Substitutions in a minibinder against a PH domain-containing protein

The target is a PH domain-containing protein from Gnathostomata.

Target sequence: RTAALKEGVLEKRSDGLLQLWKKKRCILTEEGLLLAPPKQPQPGPPAAEPPAAKSKELHFSRMKTVDCVERKGKYVYFTVVMAEGKEIDFRGPQEQGWNAEITLQLVQYKNRQAILAVKSTRQKQQHLVQQHPGHRLRSASNSA

Starting binder: NERIIEEFERDYALIFKIVQESYRMLYDQIIRRMRRAVRRRGELSEDEARSIYREAQMLFEYLRKQFKKLFEFLSEEFAEELRRAEERQ

Folding the sequences together gives this model.
Amino acid sequence: RTAALKEGVLEKRSDGLLQLWKKKRCILTEEGLLLAPPKQPQPGPPAAEPPAAKSKELHFSRMKTVDCVERKGKYVYFTVVMAEGKEIDFRGPQEQGWNAEITLQLVQYKNRQAILAVKSTRQKQQHLVQQHPGHRLRSASNSA
Amino acid sequence: NERIIEEFERDYALIFKIVQESYRMLYDQIIRRMRRAVRRRGELSEDEARSIYREAQMLFEYLRKQFKKLFEFLSEEFAEELRRAEERQ
């Protein structure tokens, strides 16, 4: 269920003033985009590997859109926009279609959530009607 | 009976909102891509236009298939509720 749908190397723009592009191993799943450190092809450990080399997840529940910014040379530049407004800039090989694939999986995620919401709402309303005829959960539906 | 209709009205509204938002997202992505290309060069090249068109076609067809599944799901739920209402009469 968390199976990798697409794997590859993308470059993520750093947050600093230098705006450096750093390679990230990216794994697209049904739940989001995972950012992992690059593979270590060398047999020995790196001499100065920082402890902050953790995987990071851009989960679809917090993702708003994917903007294709520019196609230049062999790269596509795109931005993942998170619901709170945070933007993460990427670039990757144009032929791999990362921005399109992420967009498609985001839509599929939203569709699955809609199906679950419909099923959950109908079960709650049927259950509530049988237990408390005439009672409505108006105040509960206003919490958003 | 009236409750069943109200439930499906709410479910249809939810699904319709998701369909609208998804098509809007893709439309906006395509338009912004075209605008950036024109802004950079003063025009949209034939190769860029063809590439954007092909990608848009593929994405919209994919959306159409996904939304067909959503509406089939809701139609099946509605049919089941109507069948249960007939059993009560």

All structures here are modeled, so every effect on binding is a prediction rather than a measurement.

1. In binder helix 1, R3 has no steady target contact, while R33 rests against target C68 and R71. Is R3->E/R33->Y a gain or a loss for binding? A predicted gain, and this design becomes the current lead. Y33 lies against target C68 and V69, and E3 grazes target R136. Removing a positive charge beside target R71 plausibly helps, though the two substitutions are not tested separately.

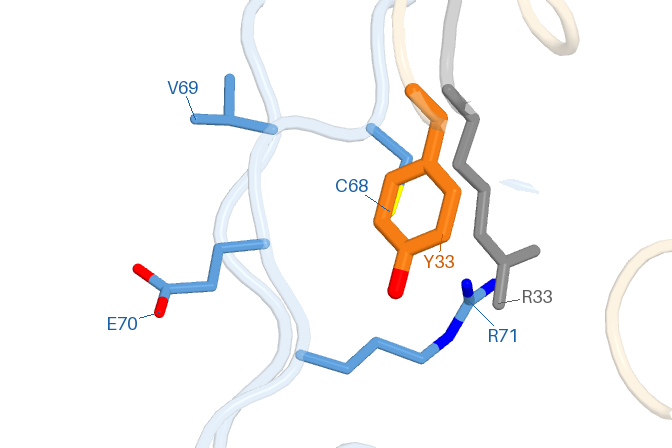
R33->Y with target C68, V69, E70 and R71, showing the old side chain in gray, the new in orange and target residues in blue. The close-ups each come from a single predicted structure, whose polar contacts are dashed; the text counts only contacts that most of the models share.

2. In binder helix 2, Y62 touches target L104 and hydrogen-bonds to target Q108, while F78 has no lasting partner on the target. Should Y62->F/F78->R go into affinity maturation? No; it is predicted to undermine binding severely. F62 touches target L104, V107 and Q108 but cannot make the hydrogen bond, and R78 stays off the target. Either the missing hydroxyl or a charge disturbing the binder's own packing could be responsible.

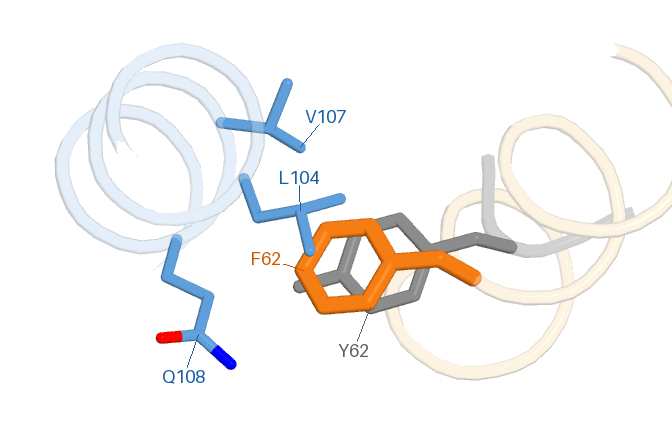
Y62->F with target L104, V107 and Q108.

3. Binder L74, in helix 2, only brushes target V118. Is L74->A likely to gain or lose affinity? It is expected to lose affinity. A74 makes no steady target contact. Since little direct contact is lost, the leucine may matter by supporting neighboring interface side chains.

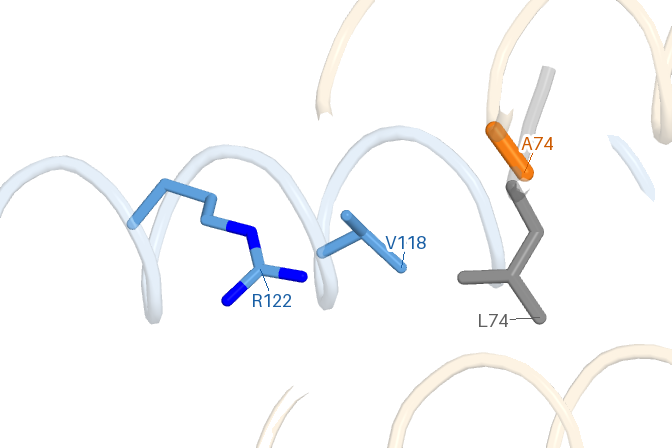
L74->A with target V118 and R122.

4. Binder S22 in helix 1 grazes target V107, and E55 in helix 2 forms a salt bridge with target R71. Is S22->Y/E55->D an upgrade or a downgrade? A large predicted downgrade. The binder cannot be placed reliably, so its new contacts are unknown. Tyrosine may crowd a tight space, or the shorter aspartate may fall short of the arginine.

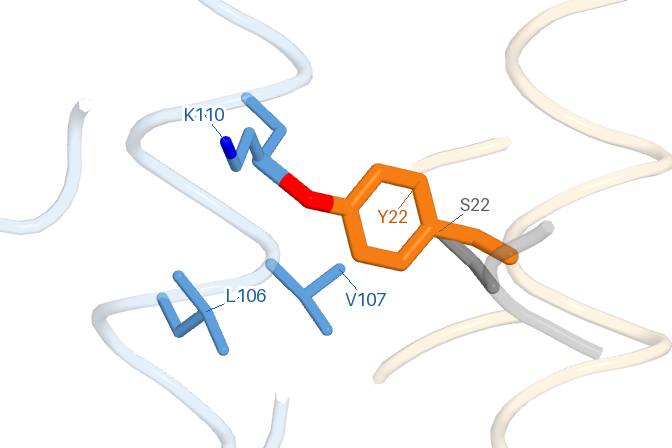
S22->Y with target L106, V107 and K110.

5. In binder helix 1, R10 has no steady contact, whereas Q29 hydrogen-bonds to target T65, T103 and the V66 backbone. Would R10->T/Q29->T hurt how the binder sticks? Yes, it is predicted to hurt badly, and no dependable bound arrangement emerges. Threonine probably cannot span the partners that glutamine's long side chain and amide connect, although position 10 may contribute.

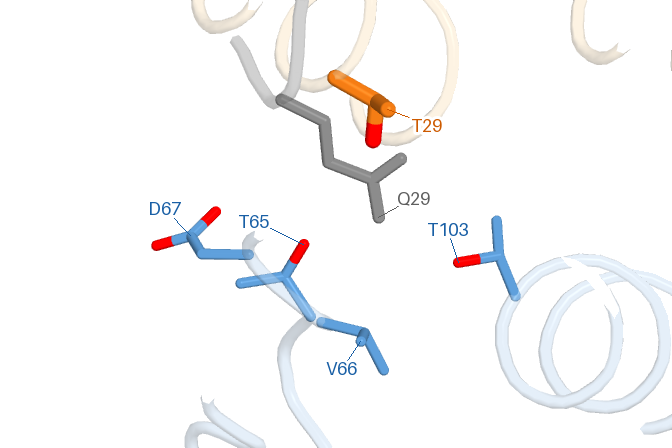
Q29->T, laid onto the earlier design's pose, with target T65, V66, D67 and T103.

6. Binder Q66, in helix 2, makes glancing contact with target N111. Is binding gained or reduced with Q66->E? Gained, by prediction, and this design becomes the current lead. E66 settles against target Q108, where binder Y62 gives up its packing, and binder F67 now meets target V107 and N111. No new salt bridge appears, so the benefit may come from a small shift in how the helix sits.

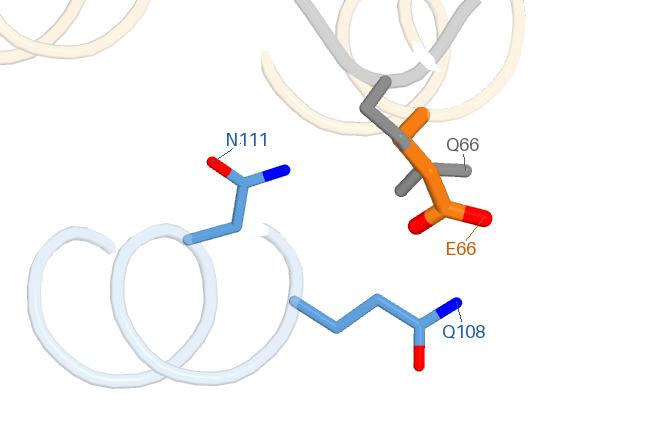
Q66->E with target Q108 and N111.

7. Binder E81, late in helix 2, forms a salt bridge with target R122. Would you call E81->A a gain or a loss? Seemingly neither; the prediction is a wash, and the current lead stays. A81 has no steady contact, and binder R84 now lies near the like charge of target R122. The bridge appears dispensable, as solvent-exposed ion pairs often are.

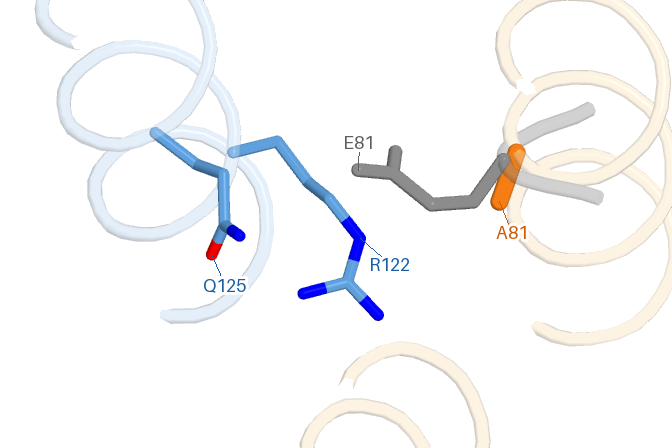
E81->A with target R122 and Q125.

8. Binder F8, early in helix 1, just reaches target R122. Should F8->K be taken into affinity maturation? No; modeled binding falls sharply. K8 puts a positive charge beside that arginine, and binder E7 loses its hydrogen bond and packing with target Q125. Repulsion is a likely cause, perhaps together with lost aromatic packing inside the binder.

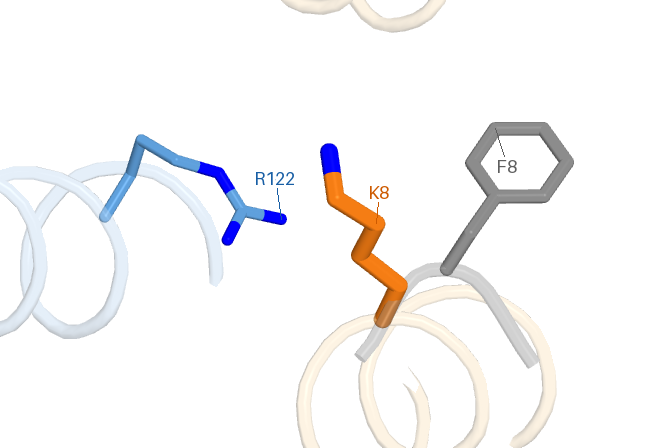
F8->K with target R122.

9. In binder helix 2, E66 rests on target Q108, and F73 covers target I115, V118 and K119. Is E66->Q/F73->H likely to gain or lose affinity? It is predicted to lose a great deal. Q66 only skims target Q108 and N111, and H73 holds no steady contact. The design reverses an earlier gain and offers a polar ring to a largely hydrophobic patch, so both substitutions may cost something.

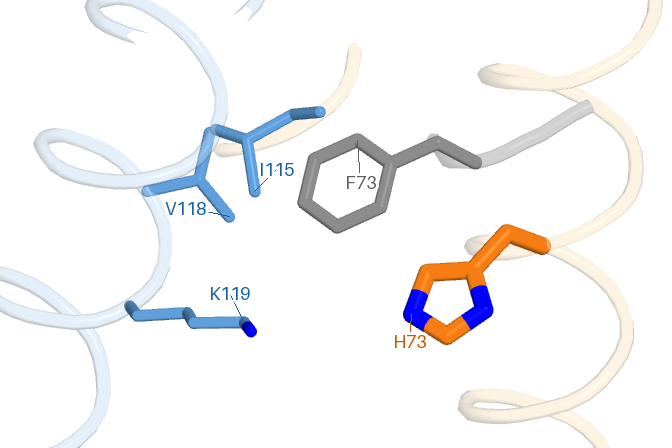
F73->H with target I115, V118 and K119.

10. In binder helix 2, Y62 leans on target L104, and L70 on target N111 and I115. Is Y62->F/L70->M an upgrade or a downgrade? Neither; it computes as a sideways move and is not kept. F62 touches target L104, V107 and Q108, while M70 retains only target N111. Tolerance of F62 here casts suspicion on F78->R in design 2, though the backgrounds differ.

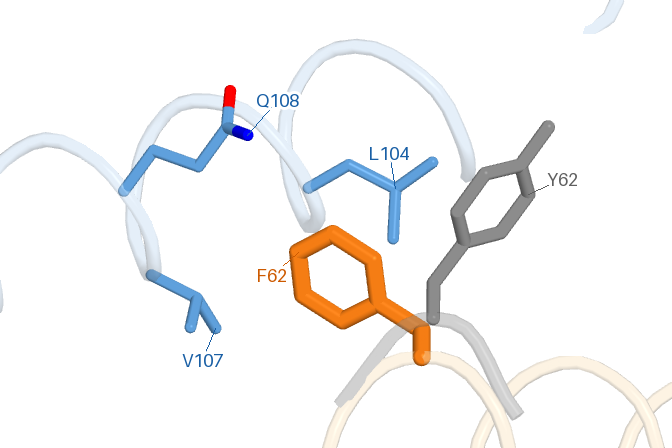
Y62->F beside target L104, V107 and Q108.

11. Binder R40, late in helix 1, hydrogen-bonds to the backbone of target V69 and forms a salt bridge with target E70. Would R40->Y hurt binding? Yes, the predicted damage is large. Y40 has no lasting target contact. Binder R41 picks up a bridge to target E70, but this apparently cannot replace an arginine that pairs with the charge and holds the backbone at once.

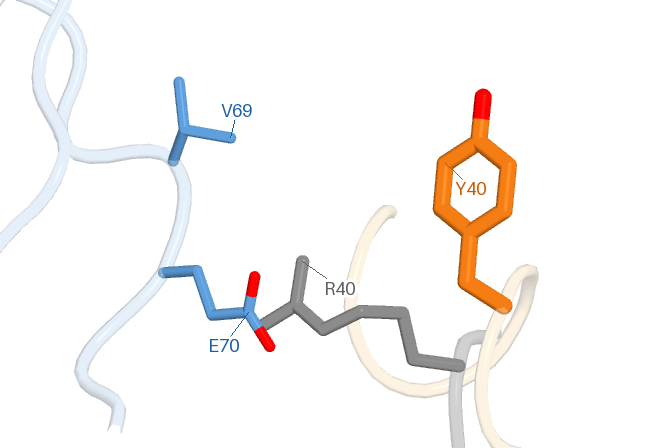
R40->Y with target V69 and E70.

12. Binder I18 in helix 1 touches target A114, and L59 in helix 2 touches target L104. Is binding gained or reduced with I18->V/L59->R? Gained in the model, making this design the current lead. V18 lies against target K110, while R59 meets target A100 and sits near the positive charge of target R71. These contacts do not readily explain the gain, and neither substitution can be credited alone.

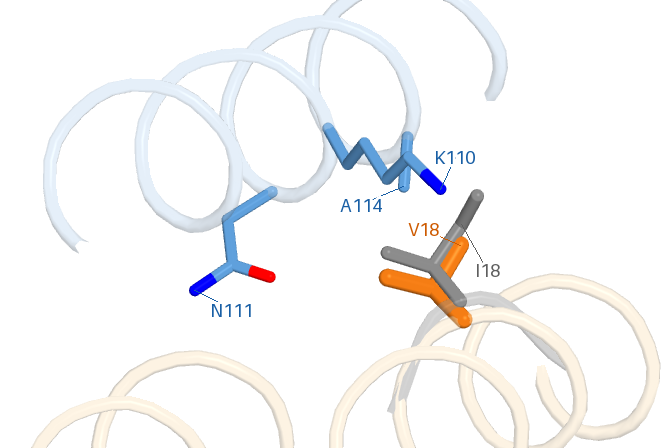
I18->V with target K110, N111 and A114.

13. In binder helix 2, E66 now only brushes target Q108 and N111, and E77 forms a salt bridge with target R122. In your view, is E66->N/E77->I a gain or a loss? A predicted loss. N66 keeps the same faint contacts, and I77 touches target R122 without balancing its charge. The missing bridge is a plausible cause, but losing the acid at position 66 may also matter.

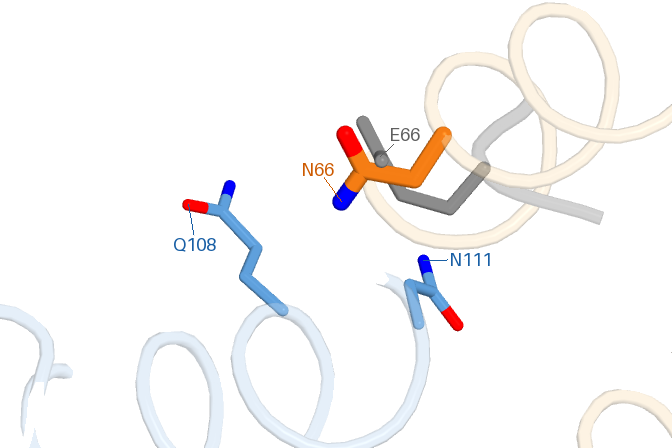
E66->N with target Q108 and N111.

14. Binder D11 in helix 1 touches target V118 and forms a salt bridge with target R122, which E81 in helix 2 now scarcely reaches. Should D11->N/E81->A go into affinity maturation? It is optional; predicted binding is about the same, and the current lead stays. N11 keeps target V118 without the bridge, and A81 has no steady contact. Binder E77 may be partner enough for the arginine.

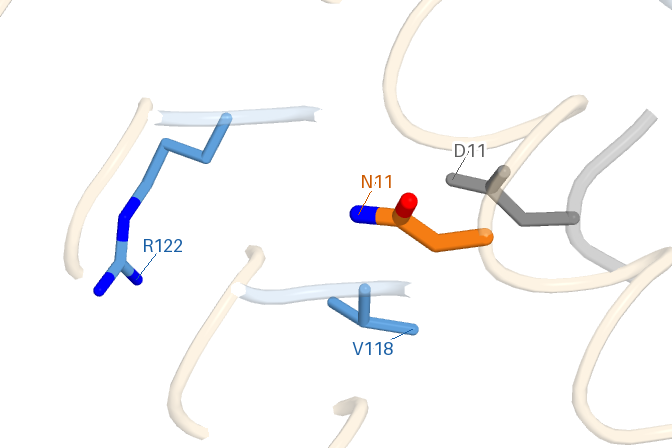
D11->N with target V118 and R122.

15. Binder I4, early in helix 1, has no steady contact, and E81 in helix 2 grazes target R122. Is I4->V/E81->A likely to gain or lose affinity? Likely neither; modeled affinity holds, and the pair is not carried forward. Neither V4 nor A81 engages the target, which suggests that both positions are peripheral.

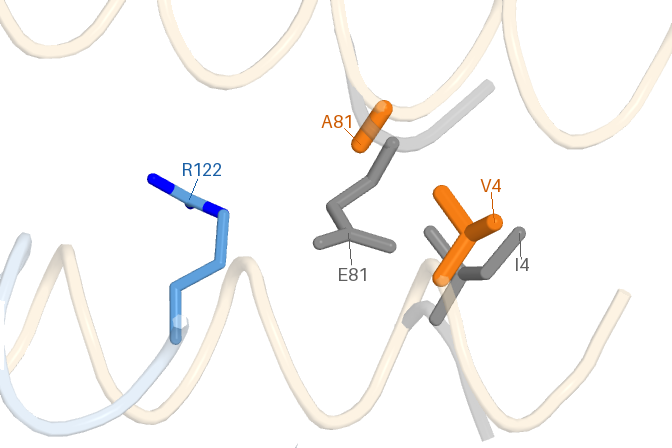
I4->V/E81->A with target R122.

16. Binder E66, in helix 2, lightly touches target Q108 and N111. Is E66->Y an upgrade or a downgrade? A steep downgrade in predicted binding. Y66 presses against target Q108 and hydrogen-bonds to it, while binder L70 loses target N111. The new bond does not explain the drop; the bulky ring may unsettle the neighboring fit.

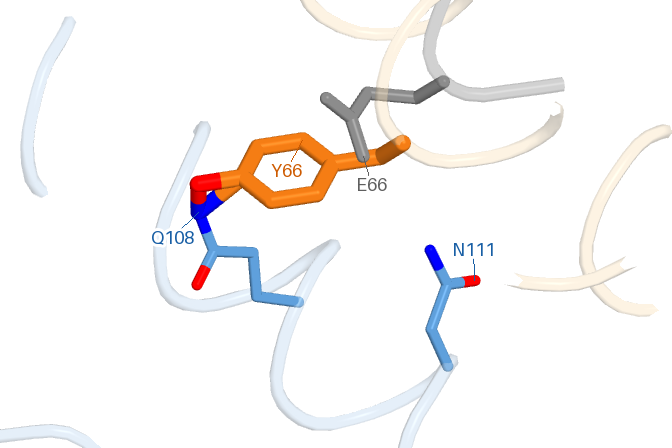
E66->Y with target Q108 and N111.

17. Binder Y33, in helix 1, lies on target C68 and V69 and hydrogen-bonds to target R71. Would Y33->V hurt how the binder sticks? Yes, it is expected to hurt greatly, and the model finds no trustworthy placement. Valine probably lacks the reach to cover this target strand; it also has no hydroxyl and is a poor helix former.

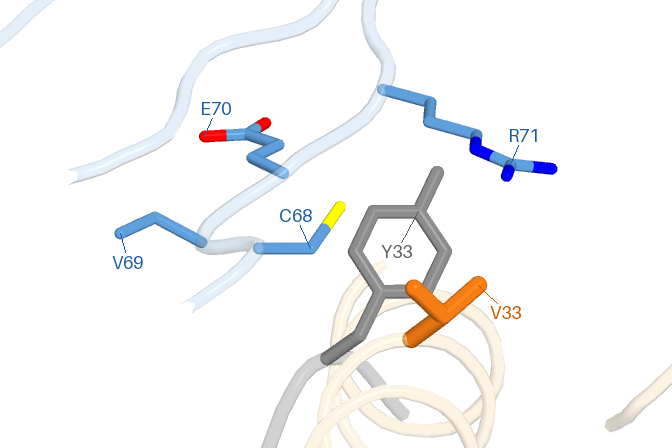
Y33->V with target C68, V69, E70 and R71.

18. Binder I15, in helix 1, sits against target A114. Is binding gained or reduced with I15->L? Reduced, according to the prediction. L15 still touches target A114, while binder R84 loses target Q126. The contacts offer little explanation, though isoleucine's branching may fit this spot better.

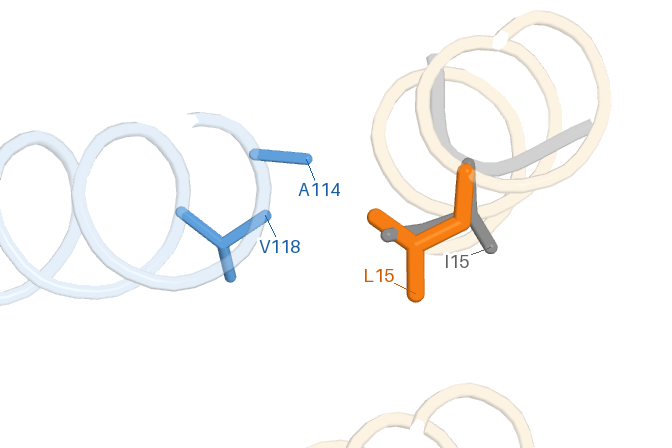
I15->L with target A114 and V118.

19. Binder F73, in helix 2, nestles among target I115, V118 and K119. Would you judge F73->Y a gain or a loss? A loss in predicted binding. Y73 keeps only target K119. The added hydroxyl probably draws the ring off the hydrophobic side chains, consistent with the contacts histidine loses here.

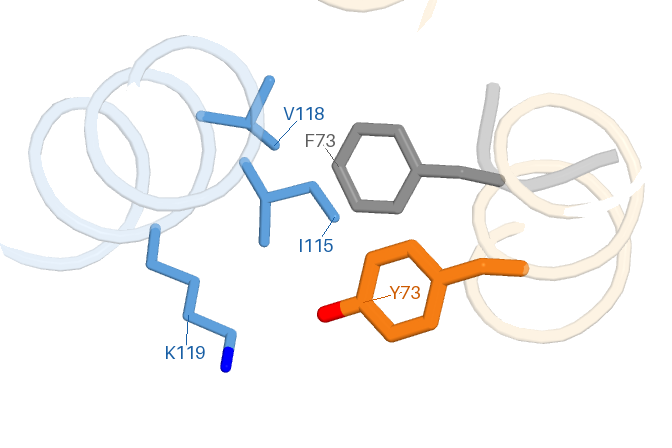
F73->Y with target I115, V118 and K119.

The best overall is design 12, which carries R3->E/I18->V/R33->Y/L59->R/Q66->E. It is predicted to bind far better than the starting binder, and its interface is modeled with confidence.

Final binder: NEEIIEEFERDYALIFKVVQESYRMLYDQIIRYMRRAVRRRGELSEDEARSIYREAQMRFEYLRKEFKKLFEFLSEEFAEELRRAEERQ

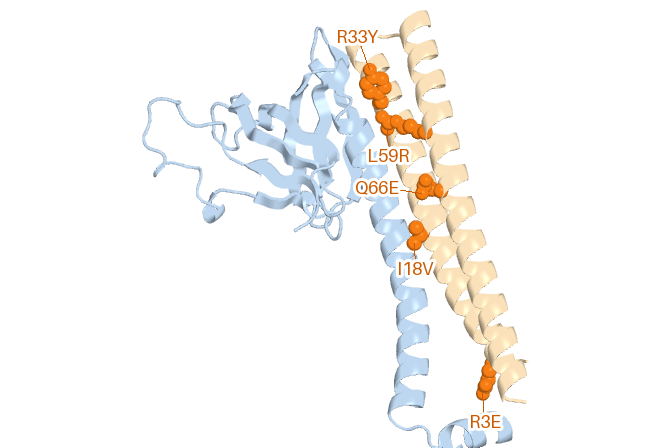
The whole final complex, with the target in pale blue, the binder in pale orange and side chains that differ from the start as orange spheres.

Along the target strand from T65 to R71, the predictions favor long side chains that can hydrogen-bond. Binder Y33 covers target C68 and V69, and binder R40 holds target E70 and the V69 backbone; both are supported by single substitutions. Binder Q29 appears to need its amide, and a small residue at 22 and glutamate at 55 are worth keeping, though that evidence comes from paired substitutions. Binder R32 and R36 pair with target D67 but are untested.

Along the target helix, the predictions favor binder F73 on the patch around target I115 and V118, with isoleucine at binder position 15, leucine at 74 and glutamate at 66. Target R122 seems to want an acidic partner such as binder E77, while the acids at binder positions 11 and 81 appear dispensable. Binder V18 and R59 are favored as a pair. The predictions advise against lysine at binder position 8, valine at 33, tyrosine at 40 or 66, and polar rings at 73.